# Designing a minibinder against ribonuclease P protein component 4

The target is ribonuclease P protein component 4 from Methanomicrobiaceae.

Target sequence: MAKRNDRSKQRSLAEERINRLFELAREHSGEDGSFSATCIKHARVLAMKYRIRIKKPYSRYFCRNCNSYLIPGRNAKTRIYRNRVIVTCETCGAIRRYPLPERKNTTEIPKNNAGNVMPKSNAE

Starting binder sequence: SEELEEALKEFLEAVQEKGVEKEAKKLAIDLAKSLGVEIDENGDAKEIVRKLFSKLSDKKKKAVLEFFKEYPGDFFEEEN

Modelled complex:
Amino acid sequence: MAKRNDRSKQRSLAEERINRLFELAREHSGEDGSFSATCIKHARVLAMKYRIRIKKPYSRYFCRNCNSYLIPGRNAKTRIYRNRVIVTCETCGAIRRYPLPERKNTTEIPKNNAGNVMPKSNAE
Amino acid sequence: SEELEEALKEFLEAVQEKGVEKEAKKLAIDLAKSLGVEIDENGDAKEIVRKLFSKLSDKKKKAVLEFFKEYPGDFFEEEN
Repeated sequence: MAKRNDRSKQRSLAEERINRLFELAREHSGEDGSFSATCIKHARVLAMKYRIRIKKPYSRYFCRNCNSYLIPGRNAKTRIYRNRVIVTCETCGAIRRYPLPERKNTTEIPKNNAGNVMPKSNAE
Repeated sequence: SEELEEALKEFLEAVQEKGVEKEAKKLAIDLAKSLGVEIDENGDAKEIVRKLFSKLSDKKKKAVLEFFKEYPGDFFEEEN
């Protein structure tokens, strides 16, 4: 058994290649959006072939409809509305809505024993 | 430049050796369309790749070669 875990090795290489393709797409997104989109298209092909989940942050940096690498202020509009982040791809018009990150400190709150809670805005 | 041409030559030789011309052709067609390079989709993979490469600045040549290295290397690992 000379070739153990060749599939696992290929998956690890695919993860690195996906990351490199996203970096390539980012580097060229301002100059050549079509080339960037092609890089992302093929990164997604690799991810499907090897059952690799594209994780944050890259999962939010491309349009799932047209594969454009999203740059807020250039080819994507980003705004907050009704407690959601709304991203509009300027290339194809697709809209994605994300929940705002929860900042209620649902994990352990780092408050002091003195009960010191940061006052909200206008605590002047 | 000469290093970029050598890398392209090595890529095309590997494609031919592994017999993955069809996959390399599909990739090159996608890249040509994305970069606005006119190509004959019925042409062979080497001609399409060389045509694409001839239309690129050195910066884009580097990007395309990096793309080929990342993607076709995966093609060439078909033993499992």

The structures and effects described here come from a computational model, so they are plausible predictions that no experiment has checked.

## Round 1

With A63G and Y71K, both in the binder's fourth helix, predicted affinity falls. Ala63 rests against the target's His28 and Phe35, while Tyr71 only grazes its Arg17. Glycine removes a methyl group and tends to loosen helices, and lysine brings positive charge near an arginine. Either could hurt, but the variant cannot be placed reliably. The starting sequence remains the working design.

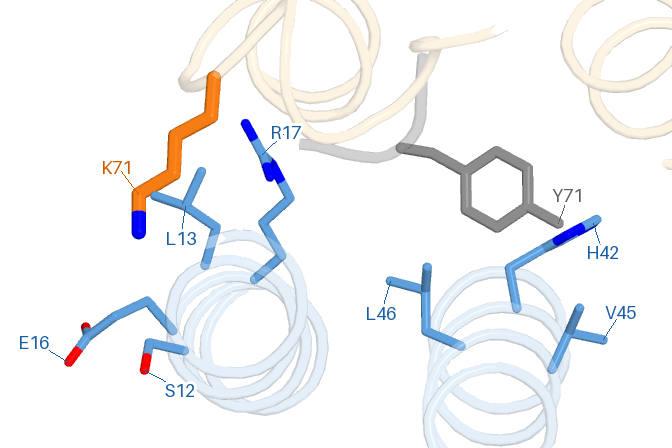
Y71K overlaid on the earlier pose near target Arg17, His42 and Leu46, with the old side chain gray, the new one orange and target residues blue. In every panel, a dashed line is a polar contact in that particular model; some don't hold up in repeat predictions, and the text doesn't count them.

## Round 2

Y71L and D74Q leave computed binding about the same. Leu71 reaches the target's His42 and Leu46, but Gln74 gives up the aspartate's hydrogen bond to target Tyr50 and only brushes Lys49. A hydrophobic gain may offset a polar loss, and neither substitution is kept.

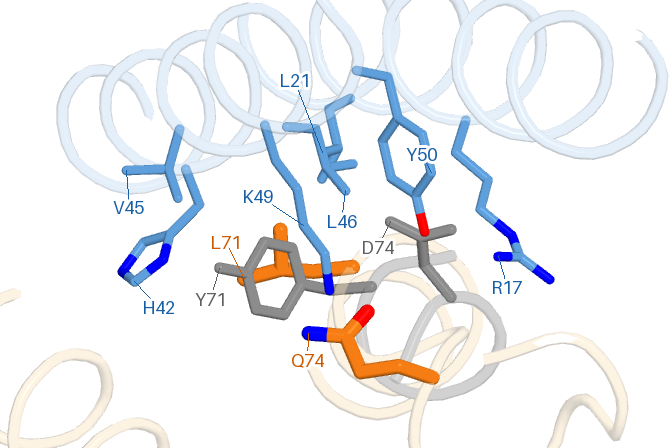
Y71L and D74Q with target His42, Leu46, Lys49 and Tyr50.

## Round 3

Computed binding goes down with A63E and E66A, and both are discarded. The binder's Glu66 has little contact to lose, just a light touch on target Leu24. Glutamate at 63, however, puts a larger, charged group where a methyl meets the target's His28 and Phe35. That is the likelier problem, although there is no dependable pose to check.

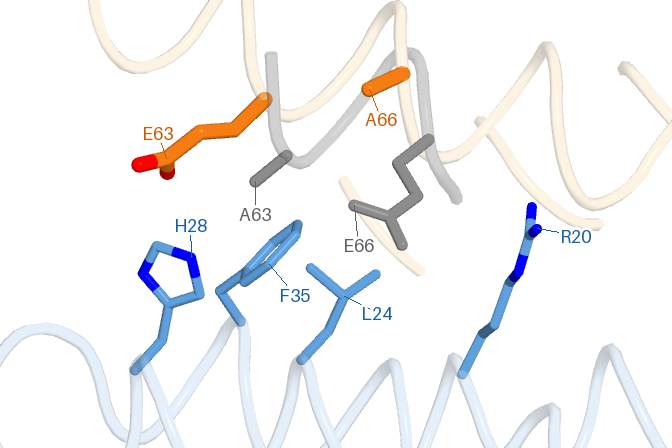
A63E and E66A beside target Arg20, Leu24, His28 and Phe35.

## Round 4

Next come L27W and E79K, and predicted affinity falls. Leu27, in the binder's second helix, lies against target His42, whereas Glu79, in the tail, hardly reaches target Asp6. Tryptophan may be too bulky for the leucine's place, but the model finds no convincing arrangement, and the pair is dropped.

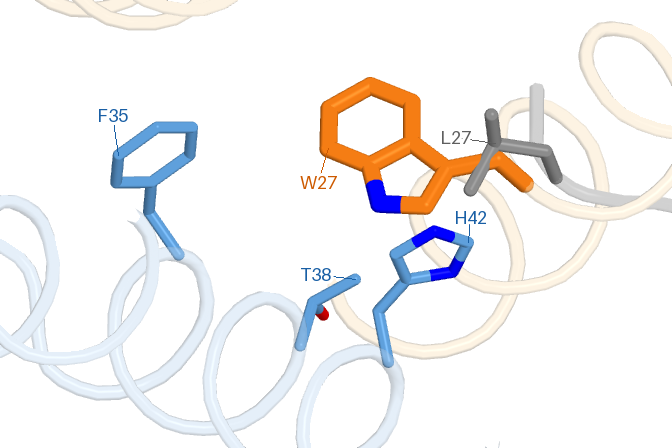
L27W near target Phe35, Thr38 and His42.

## Round 5

L31I with V64Y sends computed binding down, so the working design stands. Both original side chains touch the target's Phe35, and Leu31 also meets its Thr38. Isoleucine branches closer to the backbone and tyrosine is much larger than valine, so either might spoil the fit around that ring. The variant's own contacts are uncertain.

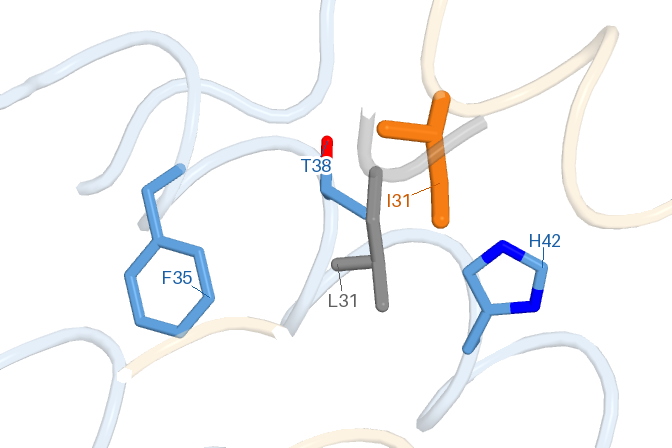
L31I with target Phe35, Thr38 and His42.

## Round 6

With E70L and E77A, predicted affinity rises. Glu70 forms a salt bridge with target Arg17 and lies alongside Arg20. Leucine gives up the bridge but stays against both arginines and also reaches target Leu21. Ala77 loses the glutamate's contact with target Gln10 and merely skims Arg17. Elsewhere, the binder's Phe67 picks up target Thr38, and its Pro72 picks up Leu46.

Arginine has a greasy stem beneath its charged tip, so better hydrophobic contact at 70 is a reasonable explanation, though the substitutions are not tested separately. Both enter the working design.

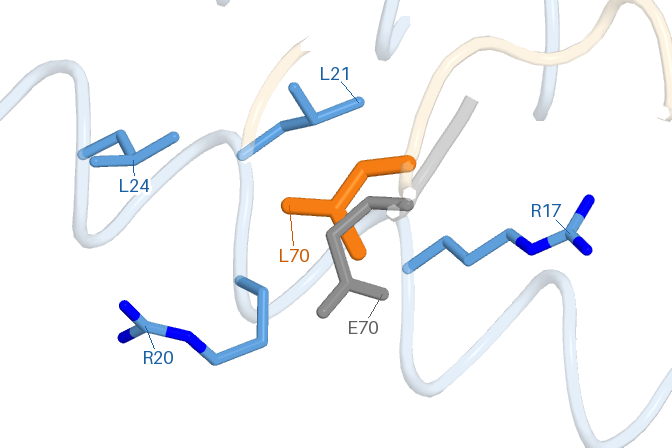
E70L among target Arg17, Arg20, Leu21 and Leu24.

## Round 7

Predicted affinity holds steady with E17R and S34A, which are not retained. Position 17, in the binder's first helix, has no lasting target contact with either side chain. Binder Ala34 meets the target's Ser34 just as the serine does, suggesting that the hydroxyl is dispensable. Binder Phe67 gains target Phe35, while binder Glu66 and Asp74 lose Leu24 and Lys49 respectively, to little net effect.

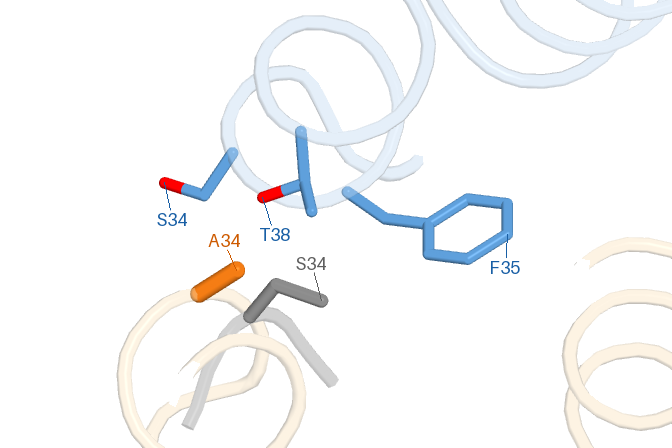
Binder S34A facing target Ser34, Phe35 and Thr38.

## Round 8

Q16E and F67A together make computed binding go down. Binder Gln16 has no consistent contact with the target, while Phe67 spans the target's Leu21, Thr38, Cys39 and His42. Alanine cannot cover that surface, but with no trustworthy pose and a simultaneous charge change, the loss cannot be pinned on the missing ring. The working design is unchanged.

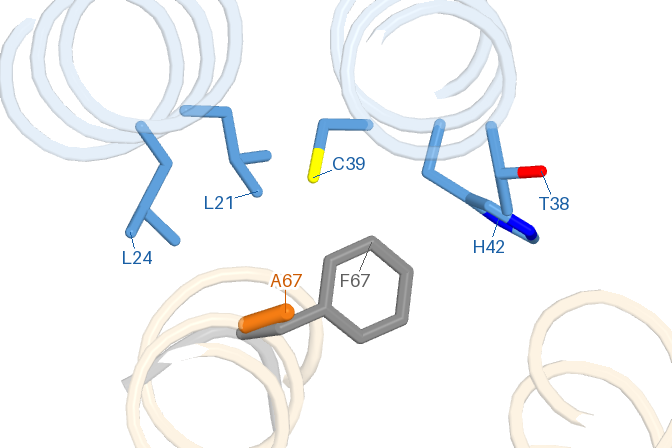
F67A opposite target Leu21, Thr38, Cys39 and His42.

## Round 9

S34A returns with D74V, and computed binding hardly moves. The binder's alanine again keeps contact with target Ser34. Val74 loses the aspartate's salt bridge to target Lys49 and finds no stable replacement, suggesting that this bridge contributes little. Neither substitution goes forward.

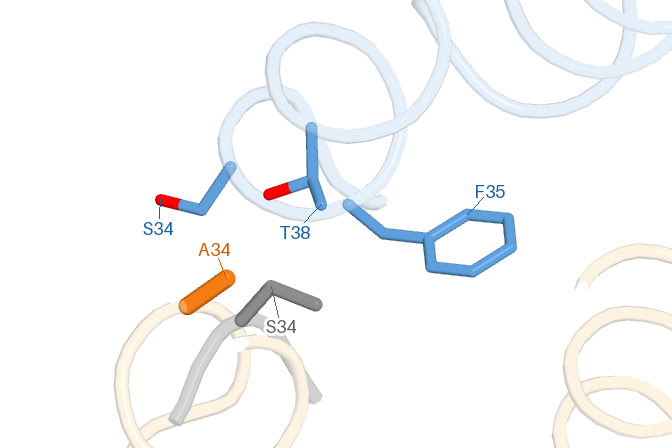
Binder S34A with target Ser34, Phe35 and Thr38.

## Round 10

Predicted affinity falls with L31R and Y71F, and both are set aside. In the working design, Leu31 touches target Phe35 and Tyr71 touches target His42. Phenylalanine preserves the ring at 71, whereas arginine puts a long, charged chain into a hydrophobic contact. The arginine is the stronger suspect, although the variant's placement is unresolved.

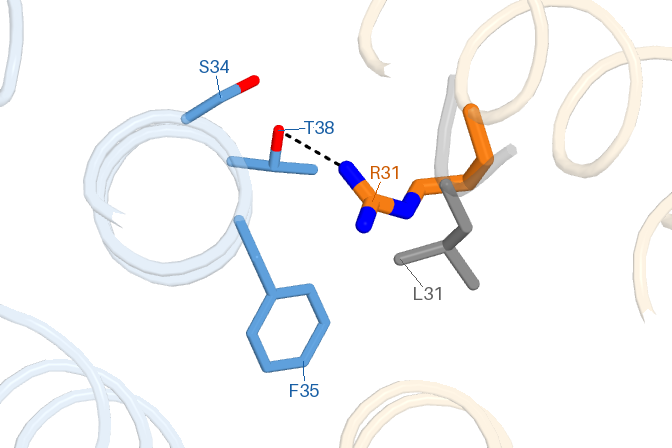
L31R near target Ser34, Phe35 and Thr38.

## Round 11

E66Q plus D74E makes no appreciable difference to predicted affinity and is not adopted. Gln66 stays against target Leu24 but loses the salt bridge to Arg20. The longer Glu74 only brushes the target's Lys49 and Tyr50, and binder Pro72 slips off Leu46. These ion pairs seem expendable, perhaps because water competes for them.

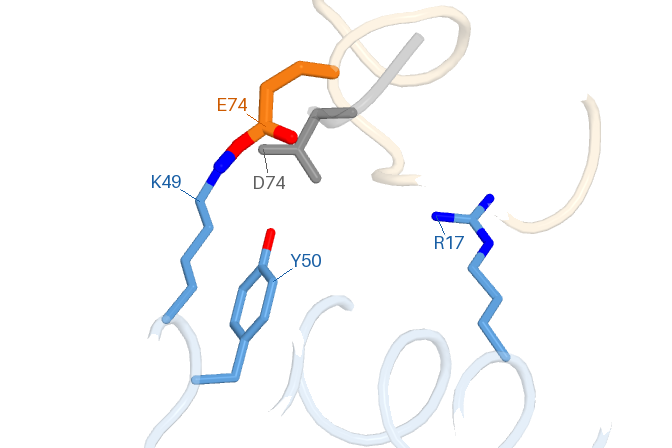
D74E with target Arg17, Lys49 and Tyr50.

## Round 12

With K59S and A63E, computed binding goes down sharply, and the pair is rejected. Serine cannot replace the salt bridge from binder Lys59 to target Glu31, and glutamate again confronts the target's His28 and Phe35. No credible pose emerges. Every variant that replaces Ala63 has fared poorly, though always with a second substitution present.

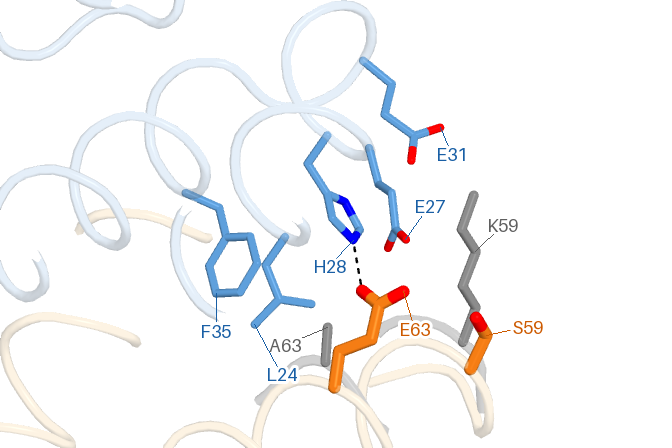
K59S and A63E beside target His28, Glu31 and Phe35.

## Round 13

E66P and P72R make predicted affinity fall steeply, leaving the working design as it is. Glu66 contacts the target's Arg20 and Leu24, and Pro72 sits against its His42, Val45 and Leu46. A new proline could break the binder's fourth helix, and arginine may suit that largely nonpolar patch poorly. The modelled complex is too uncertain to separate these explanations.

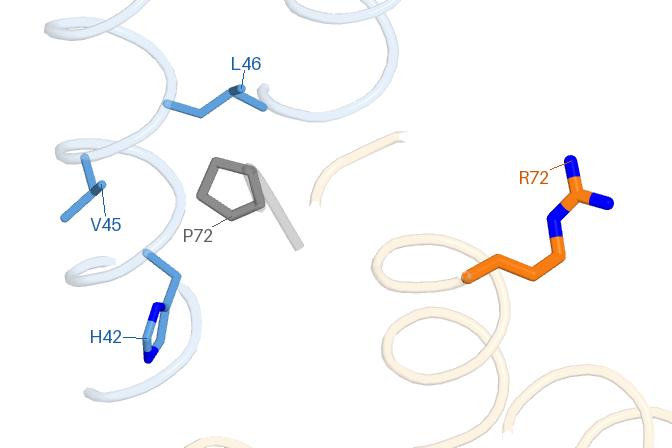
P72R overlaid on the earlier pose near target His42, Val45 and Leu46.

## Round 14

F67A comes back with P72V, and computed binding goes up substantially. Ala67 gives up the ring's contacts with the target's Leu21, Thr38, Cys39 and His42 and touches Phe35 instead. Val72 makes no sustained target contact. Their neighbors adjust: binder Leu31 gains target Thr38, Val64 gains Phe35 and Tyr71 gains Val45, while binder Leu35 leaves Phe35.

Since F67A accompanies a loss in round 8, its effect seems to depend on context. Removing the proline may let the fourth helix settle differently, with alanine making room, but P72V is never tested alone. Both join the working design.

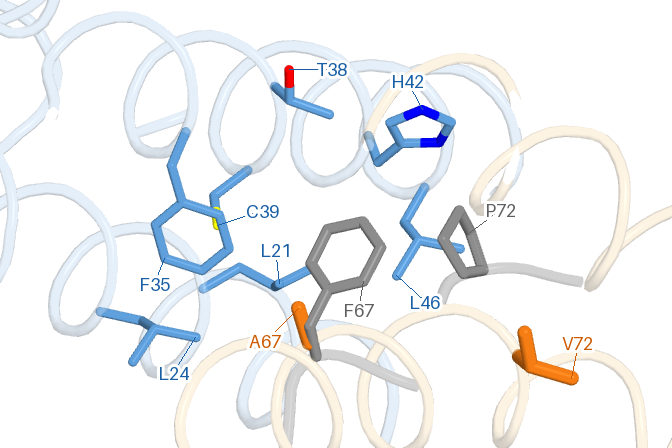
F67A and P72V with target Leu21, Phe35, Cys39, His42 and Leu46.

## Round 15

Predicted affinity falls a long way with A67I and G73Y. Ile67 keeps target Phe35 and adds Leu21 and Leu24. Tyr73 makes a backbone hydrogen bond to target Arg17, which the glycine only grazes. Binder Asp74 also pairs with that arginine, and binder Leu35 regains Phe35. These added contacts do not explain the loss, though the extra bulk may strain the fit. Neither substitution is kept.

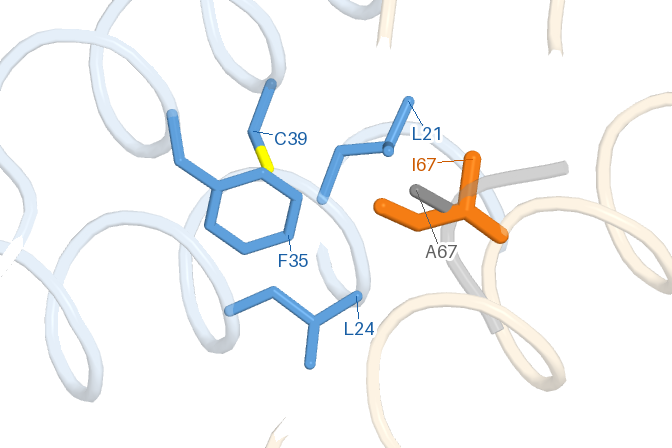
A67I among target Leu21, Leu24, Phe35 and Cys39.

## Round 16

L31A with L70I brings computed binding down markedly, and both are left behind. Alanine shortens the side chain that covers the target's Phe35 and Thr38. Isoleucine reshapes the contact with its Arg17, Arg20 and Leu21 and is less comfortable in a helix. Without a reliable pose, either could be responsible.

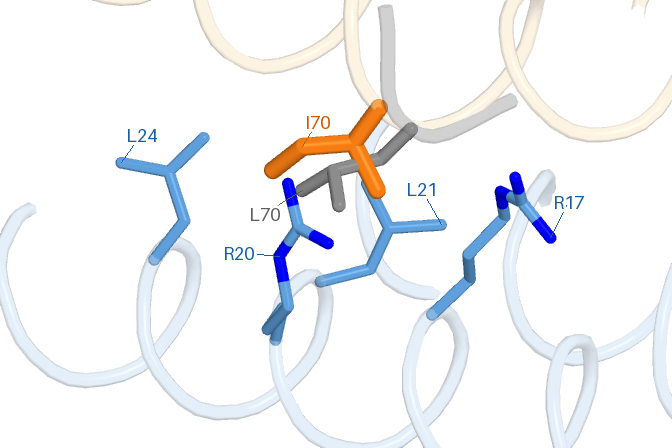
L70I near target Arg17, Arg20, Leu21 and Leu24.

## What the predictions favor

The best design is the one from round 14, carrying F67A, E70L, P72V and E77A. Its predicted affinity is far above that of the start, and its interface is modelled with confidence.

Final binder sequence: SEELEEALKEFLEAVQEKGVEKEAKKLAIDLAKSLGVEIDENGDAKEIVRKLFSKLSDKKKKAVLEAFKLYVGDFFAEEN

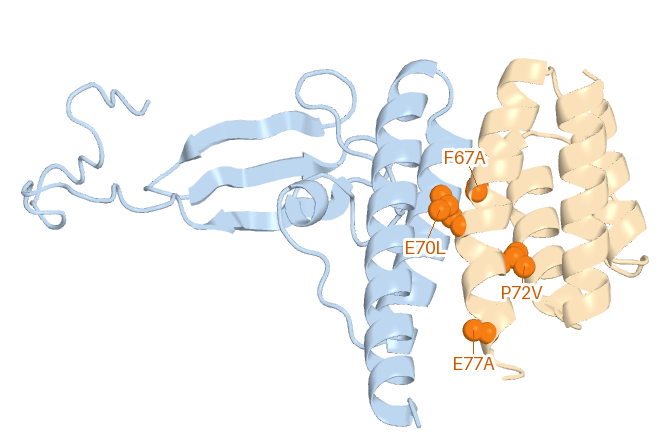
The final complex, with the target pale blue, the binder pale orange and side chains that differ from the start as orange spheres.

The predictions favor a close, mostly hydrophobic fit from the binder's second and fourth helices. Target Phe35 is surrounded by the binder's Leu31, Ala63, Val64 and Ala67. Leucine is preferred at 31 and alanine at 63, while alanine at 67 is favored alongside Val72. Binder Leu70 covers the target's Arg17, Arg20 and Leu21, Leu27 meets its His42, and Tyr71 spans its His42, Val45 and Leu46.

Complementary charges complete the interface: binder Asp30 pairs with target Lys41, Lys59 with Glu31, Lys60 with Asp32, Glu66 with Arg20, and Asp74 and Glu78 with Lys49. Binder positions 34 and 74 tolerate the changes tried, as does glutamine at 66.

Because the substitutions come in pairs, the cautions are provisional. The predictions argue against charge at binder positions 31 and 63, large aromatics at 27, 64 and 73, and proline within the fourth helix. They also discourage refilling position 67 simply to add contacts.